The starting design was an 89-residue minibinder that laid its second and third helices against a mostly helical face of a DUF3907 domain-containing protein from Bacillaceae. All structures and outcomes here reflect how a prediction model saw the interface, and none was measured in a lab.

Target sequence: MGNDLVKRQLQFTMDNMEQAAEELRSFLNEATLTNLIAEGSETSEEDFQLILDQFRRLLVFFDEGRESGNLLLRSENFRKSAAEKTLYWIFHQCVEEFFQPHFDIWYEDSRAAYTGKNAIRFRTEVPQKIKEIVKVIEGPLQEVREELEYYETDYRTKVKQRESK

Starting binder: MDEFKEFKKVLRAYIEVVLKSDVKEKDFYVRELYLMIDYVEVLEEIQEDPDDPEVEKLVRRVARRYRFLFREVDELYERQRDDDDDDDD

Backbone model:
Amino acid sequence: MGNDLVKRQLQFTMDNMEQAAEELRSFLNEATLTNLIAEGSETSEEDFQLILDQFRRLLVFFDEGRESGNLLLRSENFRKSAAEKTLYWIFHQCVEEFFQPHFDIWYEDSRAAYTGKNAIRFRTEVPQKIKEIVKVIEGPLQEVREELEYYETDYRTKVKQRESK
Amino acid sequence: MDEFKEFKKVLRAYIEVVLKSDVKEKDFYVRELYLMIDYVEVLEEIQEDPDDPEVEKLVRRVARRYRFLFREVDELYERQRDDDDDDDD
Repeated sequence: MGNDLVKRQLQFTMDNMEQAAEELRSFLNEATLTNLIAEGSETSEEDFQLILDQFRRLLVFFDEGRESGNLLLRSENFRKSAAEKTLYWIFHQCVEEFFQPHFDIWYEDSRAAYTGKNAIRFRTEVPQKIKEIVKVIEGPLQEVREELEYYETDYRTKVKQRESK
Repeated sequence: MDEFKEFKKVLRAYIEVVLKSDVKEKDFYVRELYLMIDYVEVLEEIQEDPDDPEVEKLVRRVARRYRFLFREVDELYERQRDDDDDDDD
């Protein structure tokens, strides 16, 4: 049960993270500041840069989580402890960072929270292409958030214990 | 001897520097540094299996990323070390 559950969670997570990472990568490969501004948006150049930087950060974290998880899945000897640490890290550094970004550039609307269906709102006006990519990656990340909900509490307790010392 | 142990040692030192400073976004840096320590522990466990060049490649990429993302913290750390050395005598 334990090894089988964690291995299935890891595989499920890798599949969804791959989907999110590939969509985000495709967007970032095609996006230019000029193309986004040409959509007639009132978004300032500074706000554009902050949003694009957050997407680049997320893609780095998505790729690191995927590479670690896939290395574990291809090993002949499945390492449950390392897999749990990988899933914990993915939950906090990838999933929570998307839904509750530290830099407060978007947020999850409480009326649509946890639906995985167009729940993300921006604090400034943004081009439609930015709304679309956030909506596209929201679904896979919500699937991971639901599967890995167990890890949310452990992270917060762990951080508080470290800060208190 | 172990590169991972040295990595975590530096990361813990960075956390101490951030906690003592008045740097903007202190909570962000502390959170990111603790998560990076957690990630290094994952890499340590993966490496216990037969050598995989993809693990070494991942370790090097992560090491490069931490220097890039934590430039401000690294500058504070270097400044604190220079001041301590000058003041000890």

Along binder helix 2, Phe28 rested against the target's Arg57, His102 and Phe103, Glu32 paired with target Arg57, and Tyr39 lay against target Glu64, Ser68 and Trp89. Further along, binder Val42, Glu45 and Ile46 met the region around target Leu72 and Lys85. Helix 3 contributed Arg61 and Arg65, which formed salt bridges with target Glu67 and Glu64, respectively.

## Trial 1: position 58

Changing leucine 58 to asparagine was predicted to give tighter binding than the start. On helix 3, leucine had packed against target Glu67 and Leu71, whereas the polar asparagine made no lasting contact. Elsewhere, binder Ile46 picked up target Leu71, Val42 reached target Thr86, and Tyr39 gained a hydrogen bond to target Glu64. The benefit may have come from helix 2 settling differently. This became the best design so far.

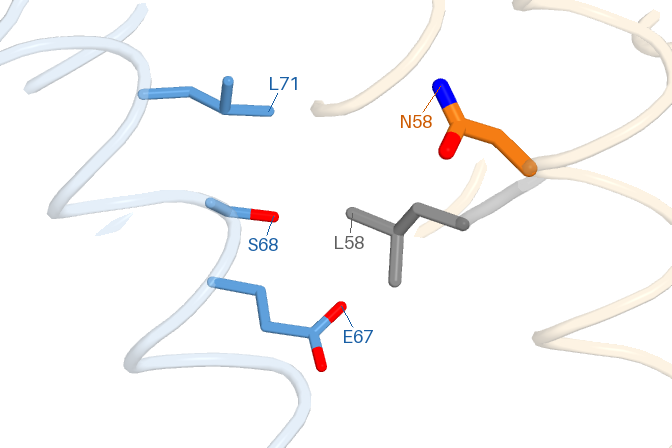
Leucine 58 to asparagine near target Glu67, Ser68 and Leu71, with the old side chain gray, the new one orange and target residues blue. Each close-up shows one of several predicted models, with close polar atoms joined by dashes; the discussion ignores those that don't recur across predictions.

## Trial 2: positions 32, 39 and 61

With glutamate 32 to threonine, tyrosine 39 to phenylalanine and arginine 61 to histidine, the binder was expected to bind far less tightly than the best design so far. No reliable binding arrangement emerged. The changes removed the charge paired with target Arg57, the hydroxyl available to target Glu64 and Ser68, and the arginine bridging target Glu64 and Glu67. Any of these losses could have mattered, and all three changes were dropped.

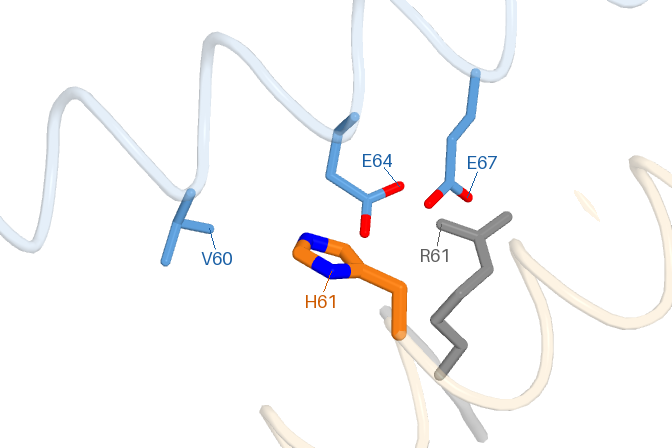
Arginine 61 to histidine, overlaid on the earlier design's pose, with target Val60, Glu64 and Glu67.

## Trial 3: position 45

Changing glutamate 45 to aspartate strongly disfavored predicted binding and was not kept. Near the end of helix 2, glutamate had hydrogen-bonded to the backbone of target Ala82 and formed a salt bridge with target Lys85. Aspartate carries the same charge on a shorter side chain, which may have been a poor fit in this particular design, but the complex was too uncertain to tell.

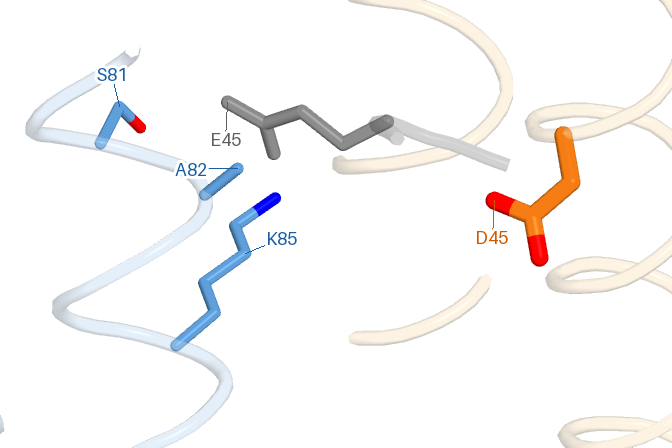
Glutamate 45 to aspartate, overlaid on the earlier design's pose, with target Ser81, Ala82 and Lys85.

## Trial 4: position 49

The aspartate 49 to glycine variant performed worse in the prediction than the best design so far, which stayed in place. Neither residue at this loop position held a steady target contact. However, neighboring Glu48 lost its salt bridge to target Arg79, and binder Arg65 lost one to target Glu67. Glycine's flexibility may have shifted the loop, an indirect effect at most.

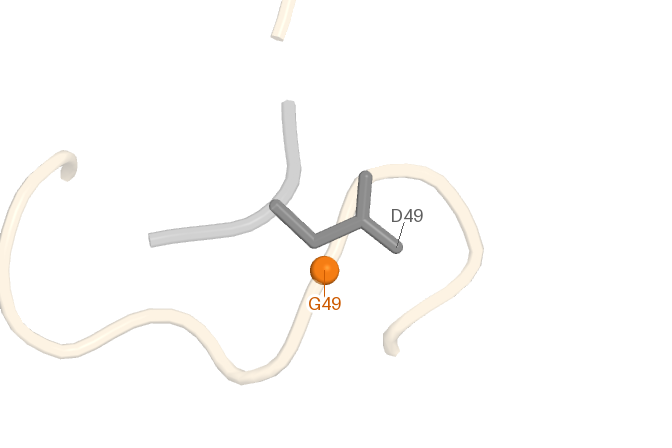
Aspartate 49 to glycine, with no target residue close enough to be drawn.

## Trial 5: position 42

Upon changing valine 42 to isoleucine, the complex was predicted to form less readily, so valine stayed. Both side chains packed from helix 2 against target Lys85 and Thr86. The extra carbon found no new partner, and binder Glu45 stopped packing against Lys85, perhaps through local crowding.

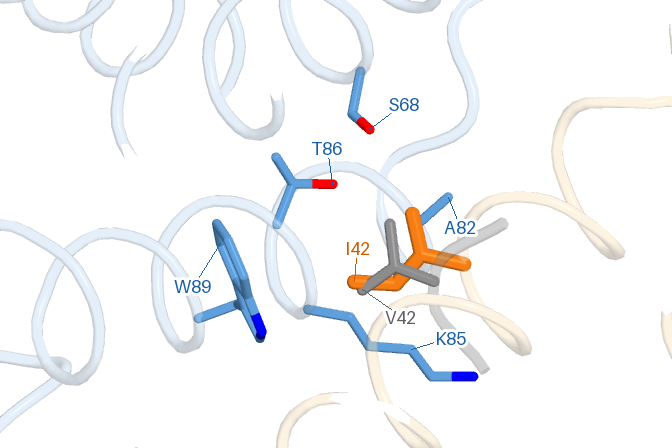
Valine 42 to isoleucine among target Ser68, Ala82, Lys85, Thr86 and Trp89.

## Trial 6: position 39

The tyrosine 39 to arginine variant was predicted to bind far less tightly than the best design so far and was set aside. Arginine still touched target Trp89 and formed a salt bridge with target Glu64, but it gave up tyrosine's hydrogen bonds and its packing on target Ser68. Binder Arg31 also lost its links to target His92 and Glu97. A flexible, charged side chain apparently could not replace a flat ring with a hydroxyl at this central spot.

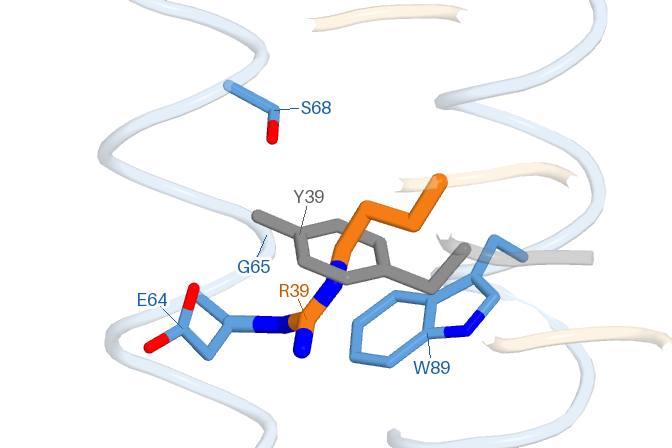
Tyrosine 39 to arginine beside target Glu64, Gly65, Ser68 and Trp89.

## Trial 7: position 62

With valine 62 to serine, binding was expected to be much weaker, and the change was discarded. Valine on helix 3 had only grazed target Glu64, while serine hydrogen-bonded to it. Yet binder Arg61 lost its salt bridge to that glutamate, Ile46 came off target Ser68, and Arg31 lost its bond to the backbone of target His92. The new hydrogen bond seemingly did not offset these losses.

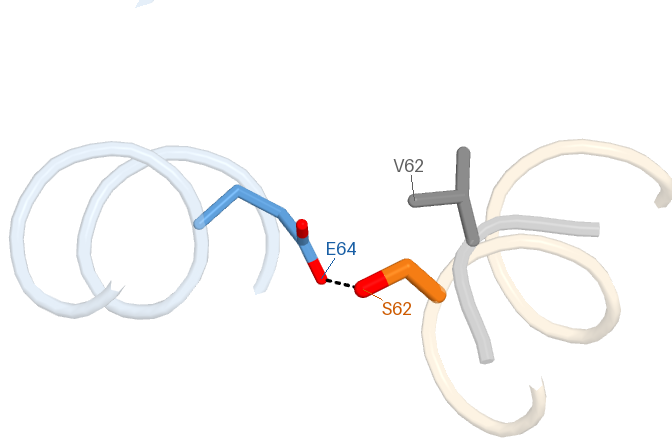
Valine 62 to serine next to target Glu64.

## Trial 8: positions 28, 46 and 69

Together, phenylalanine 28 to alanine, isoleucine 46 to histidine and leucine 69 to glutamine strongly disfavored modelled binding, and none was kept. The binder could no longer be placed with confidence. Phe28 had covered target Arg57, His102 and Phe103, Ile46 had fitted against target Ser68, Leu71 and Leu72, and Leu69 had touched target Arg57 and Phe61. Losing so much hydrophobic surface was a likely cause, though no single change could be blamed.

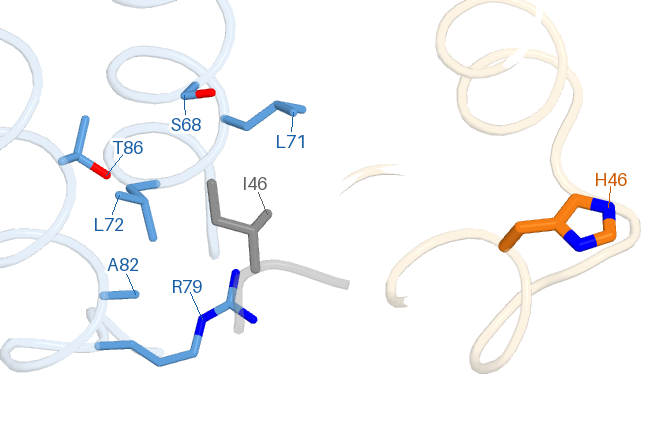
Isoleucine 46 to histidine, overlaid on the earlier design's pose, with target Ser68, Leu71, Leu72, Arg79, Ala82 and Thr86.

## Trial 9: positions 25, 35 and 38

The variant combining glutamate 25 to tyrosine, leucine 35 to phenylalanine and aspartate 38 to asparagine performed far worse in the prediction than the best design so far and was dropped. In the loop, Tyr25 kept contact with target Phe103 but lost glutamate's hydrogen bond to target His102. On helix 2, Phe35 added packing on target His92 to that on Gln93, while Asn38 lost a faint contact with target Tyr88 and Trp89. Binder Arg65 also lost its salt bridge to target Glu67. The larger rings may have fitted poorly, but their effects were not separated.

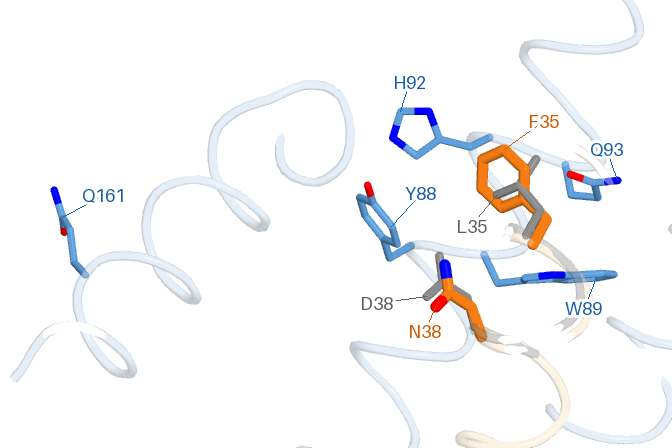
Leucine 35 to phenylalanine and aspartate 38 to asparagine near target Tyr88, Trp89, His92 and Gln93.

## Trial 10: position 35

Upon changing leucine 35 to alanine, the complex was predicted to form more readily, making this the best design so far. Leucine had packed on target Gln93, with a backbone hydrogen bond to target Trp89, and alanine merely brushed both. Binder Glu25 and Arg31 also lost hydrogen bonds, so the contacts did not explain the gain. Less bulk may simply have suited this spot.

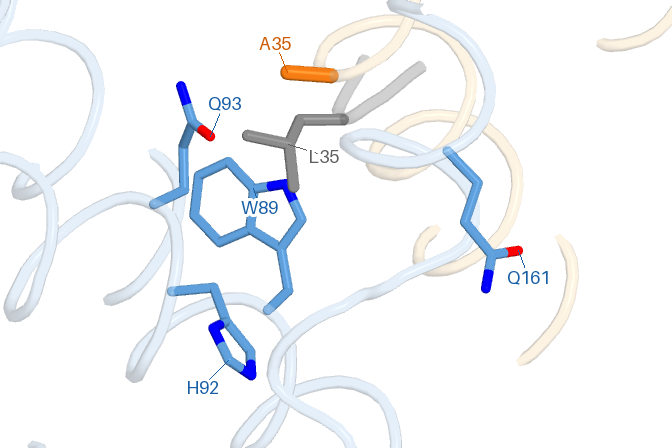
Leucine 35 to alanine near target Trp89, His92 and Gln93.

## Trial 11: positions 45, 58 and 66

The variant with glutamate 45 to aspartate, asparagine 58 to leucine and tyrosine 66 to histidine was predicted to bind far more tightly than the best design so far, and replaced it. Asp45 gave up contacts with target Ser81 and Ala82 but formed a salt bridge with target Lys85. Leu58 restored packing on target Glu67 and Leu71. On helix 3, His66 kept tyrosine's contact with target Val60 and traded target Phe61 for packing and a hydrogen bond with Glu64, while binder Tyr39 and Arg61 each lost a polar link to that glutamate.

The credit belonged to the combination. Aspartate 45 had fared badly in trial 3, and removing leucine 58 had helped in trial 1, so their value probably depended on the surrounding sequence.

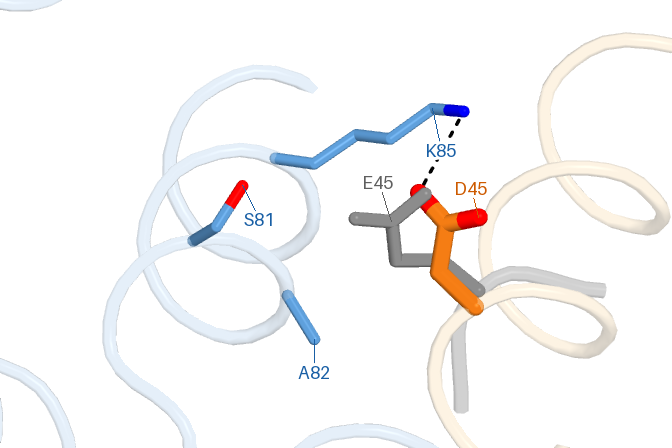
Glutamate 45 to aspartate beside target Ser81, Ala82 and Lys85.

## Trial 12: position 62

With valine 62 to serine, the binder was expected to bind about as tightly as the best design so far, and valine was retained. Serine again turned a glancing contact with target Glu64 into a hydrogen bond, while binder Tyr39 stopped packing on target Ser68. The losses seen in trial 7 did not recur, but the added bond still brought no benefit.

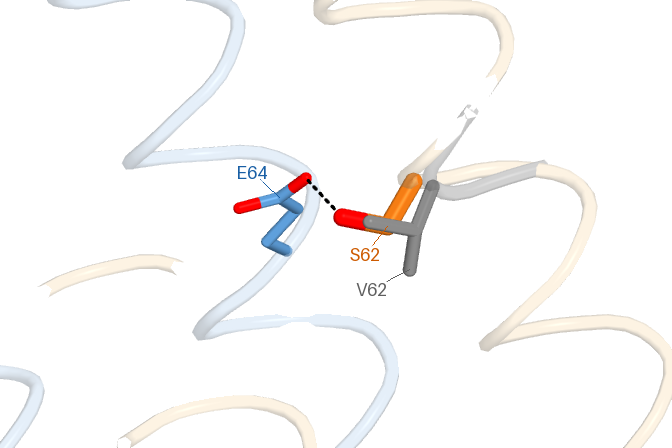
Valine 62 to serine next to target Glu64.

## Trial 13: position 32

Changing glutamate 32 to leucine strongly disfavored predicted binding and was rejected. The salt bridge to target Arg57 vanished, leucine found no stable partner, and the binder adopted a different pose. This suggested that the charge pair helped position helix 2, consistent with trial 2, where threonine had also removed it.

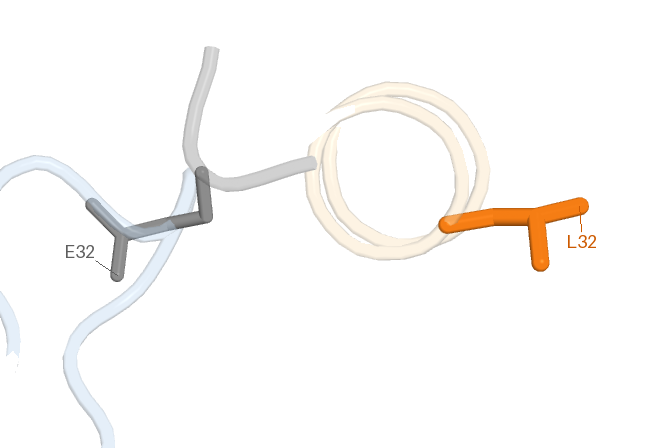
Glutamate 32 to leucine, with the old binder overlaid on the new pose and no target residue close enough to be drawn.

## Trial 14: position 42

The valine 42 to isoleucine variant performed about on par with the best design so far in the prediction, and was not adopted. Isoleucine kept valine's packing on target Lys85 and Trp89 but lost Thr86, and binder Asp45 stopped packing on Lys85. As in trial 5, extra bulk seemed to disturb position 45, though here without a clear cost.

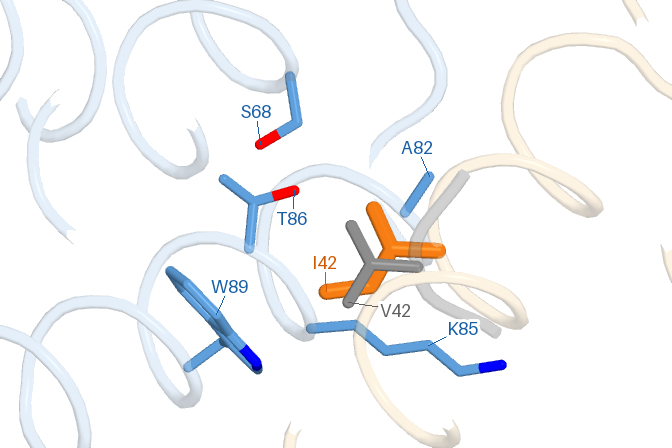
Valine 42 to isoleucine among target Ser68, Ala82, Lys85, Thr86 and Trp89.

## Trial 15: position 49

Upon changing aspartate 49 to glycine, the complex was predicted to form about as readily, and aspartate stayed. Again, neither residue engaged the target. Binder Asp45 lost its backbone hydrogen bond to target Arg79 while Arg31 gained a salt bridge with target Glu97, shifts that may have roughly cancelled.

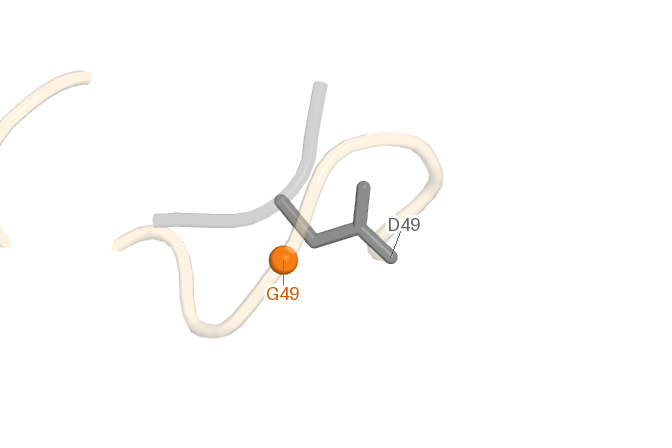
Aspartate 49 to glycine, with no target residue close enough to be drawn.

## What the target wanted

The best design overall came from trial 11: MDEFKEFKKVLRAYIEVVLKSDVKEKDFYVRELYAMIDYVEVLEDIQEDPDDPEVEKLVRRVARRHRFLFREVDELYERQRDDDDDDDD

It differed from the start by leucine 35 to alanine, glutamate 45 to aspartate and tyrosine 66 to histidine. Its interface was modelled with confidence, and its predicted binding was far better than the starting design's.

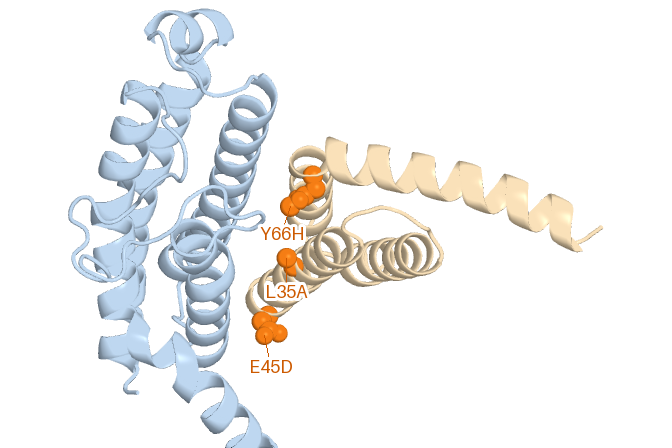
The final complex, with the target pale blue, the binder pale orange and the side chains that differ from the start as orange spheres.

The predictions favored an acidic binder residue at 32 facing target Arg57 and a tyrosine at 39 against target Glu64, Ser68 and Trp89, the positions with the clearest evidence from single changes. They also favored a small residue at 35 and valine at 42. Hydrophobic Phe28 and Ile46 covered the patches around target Phe103 and Leu72, though neither was changed alone. Binder Asp45 and Glu48 complemented target Lys85 and Arg79, while Arg61, Arg65 and His66 met the acidic Glu64 and Glu67 patch. Asp45, Leu58 and His66 were favored as a set.

The predictions argued against removing the charge at 32, putting arginine at 39, or stripping several hydrophobic contacts at once. Isoleucine at 42, glycine at 49 and serine at 62 were neutral at best and costly in an earlier design, so they were better avoided.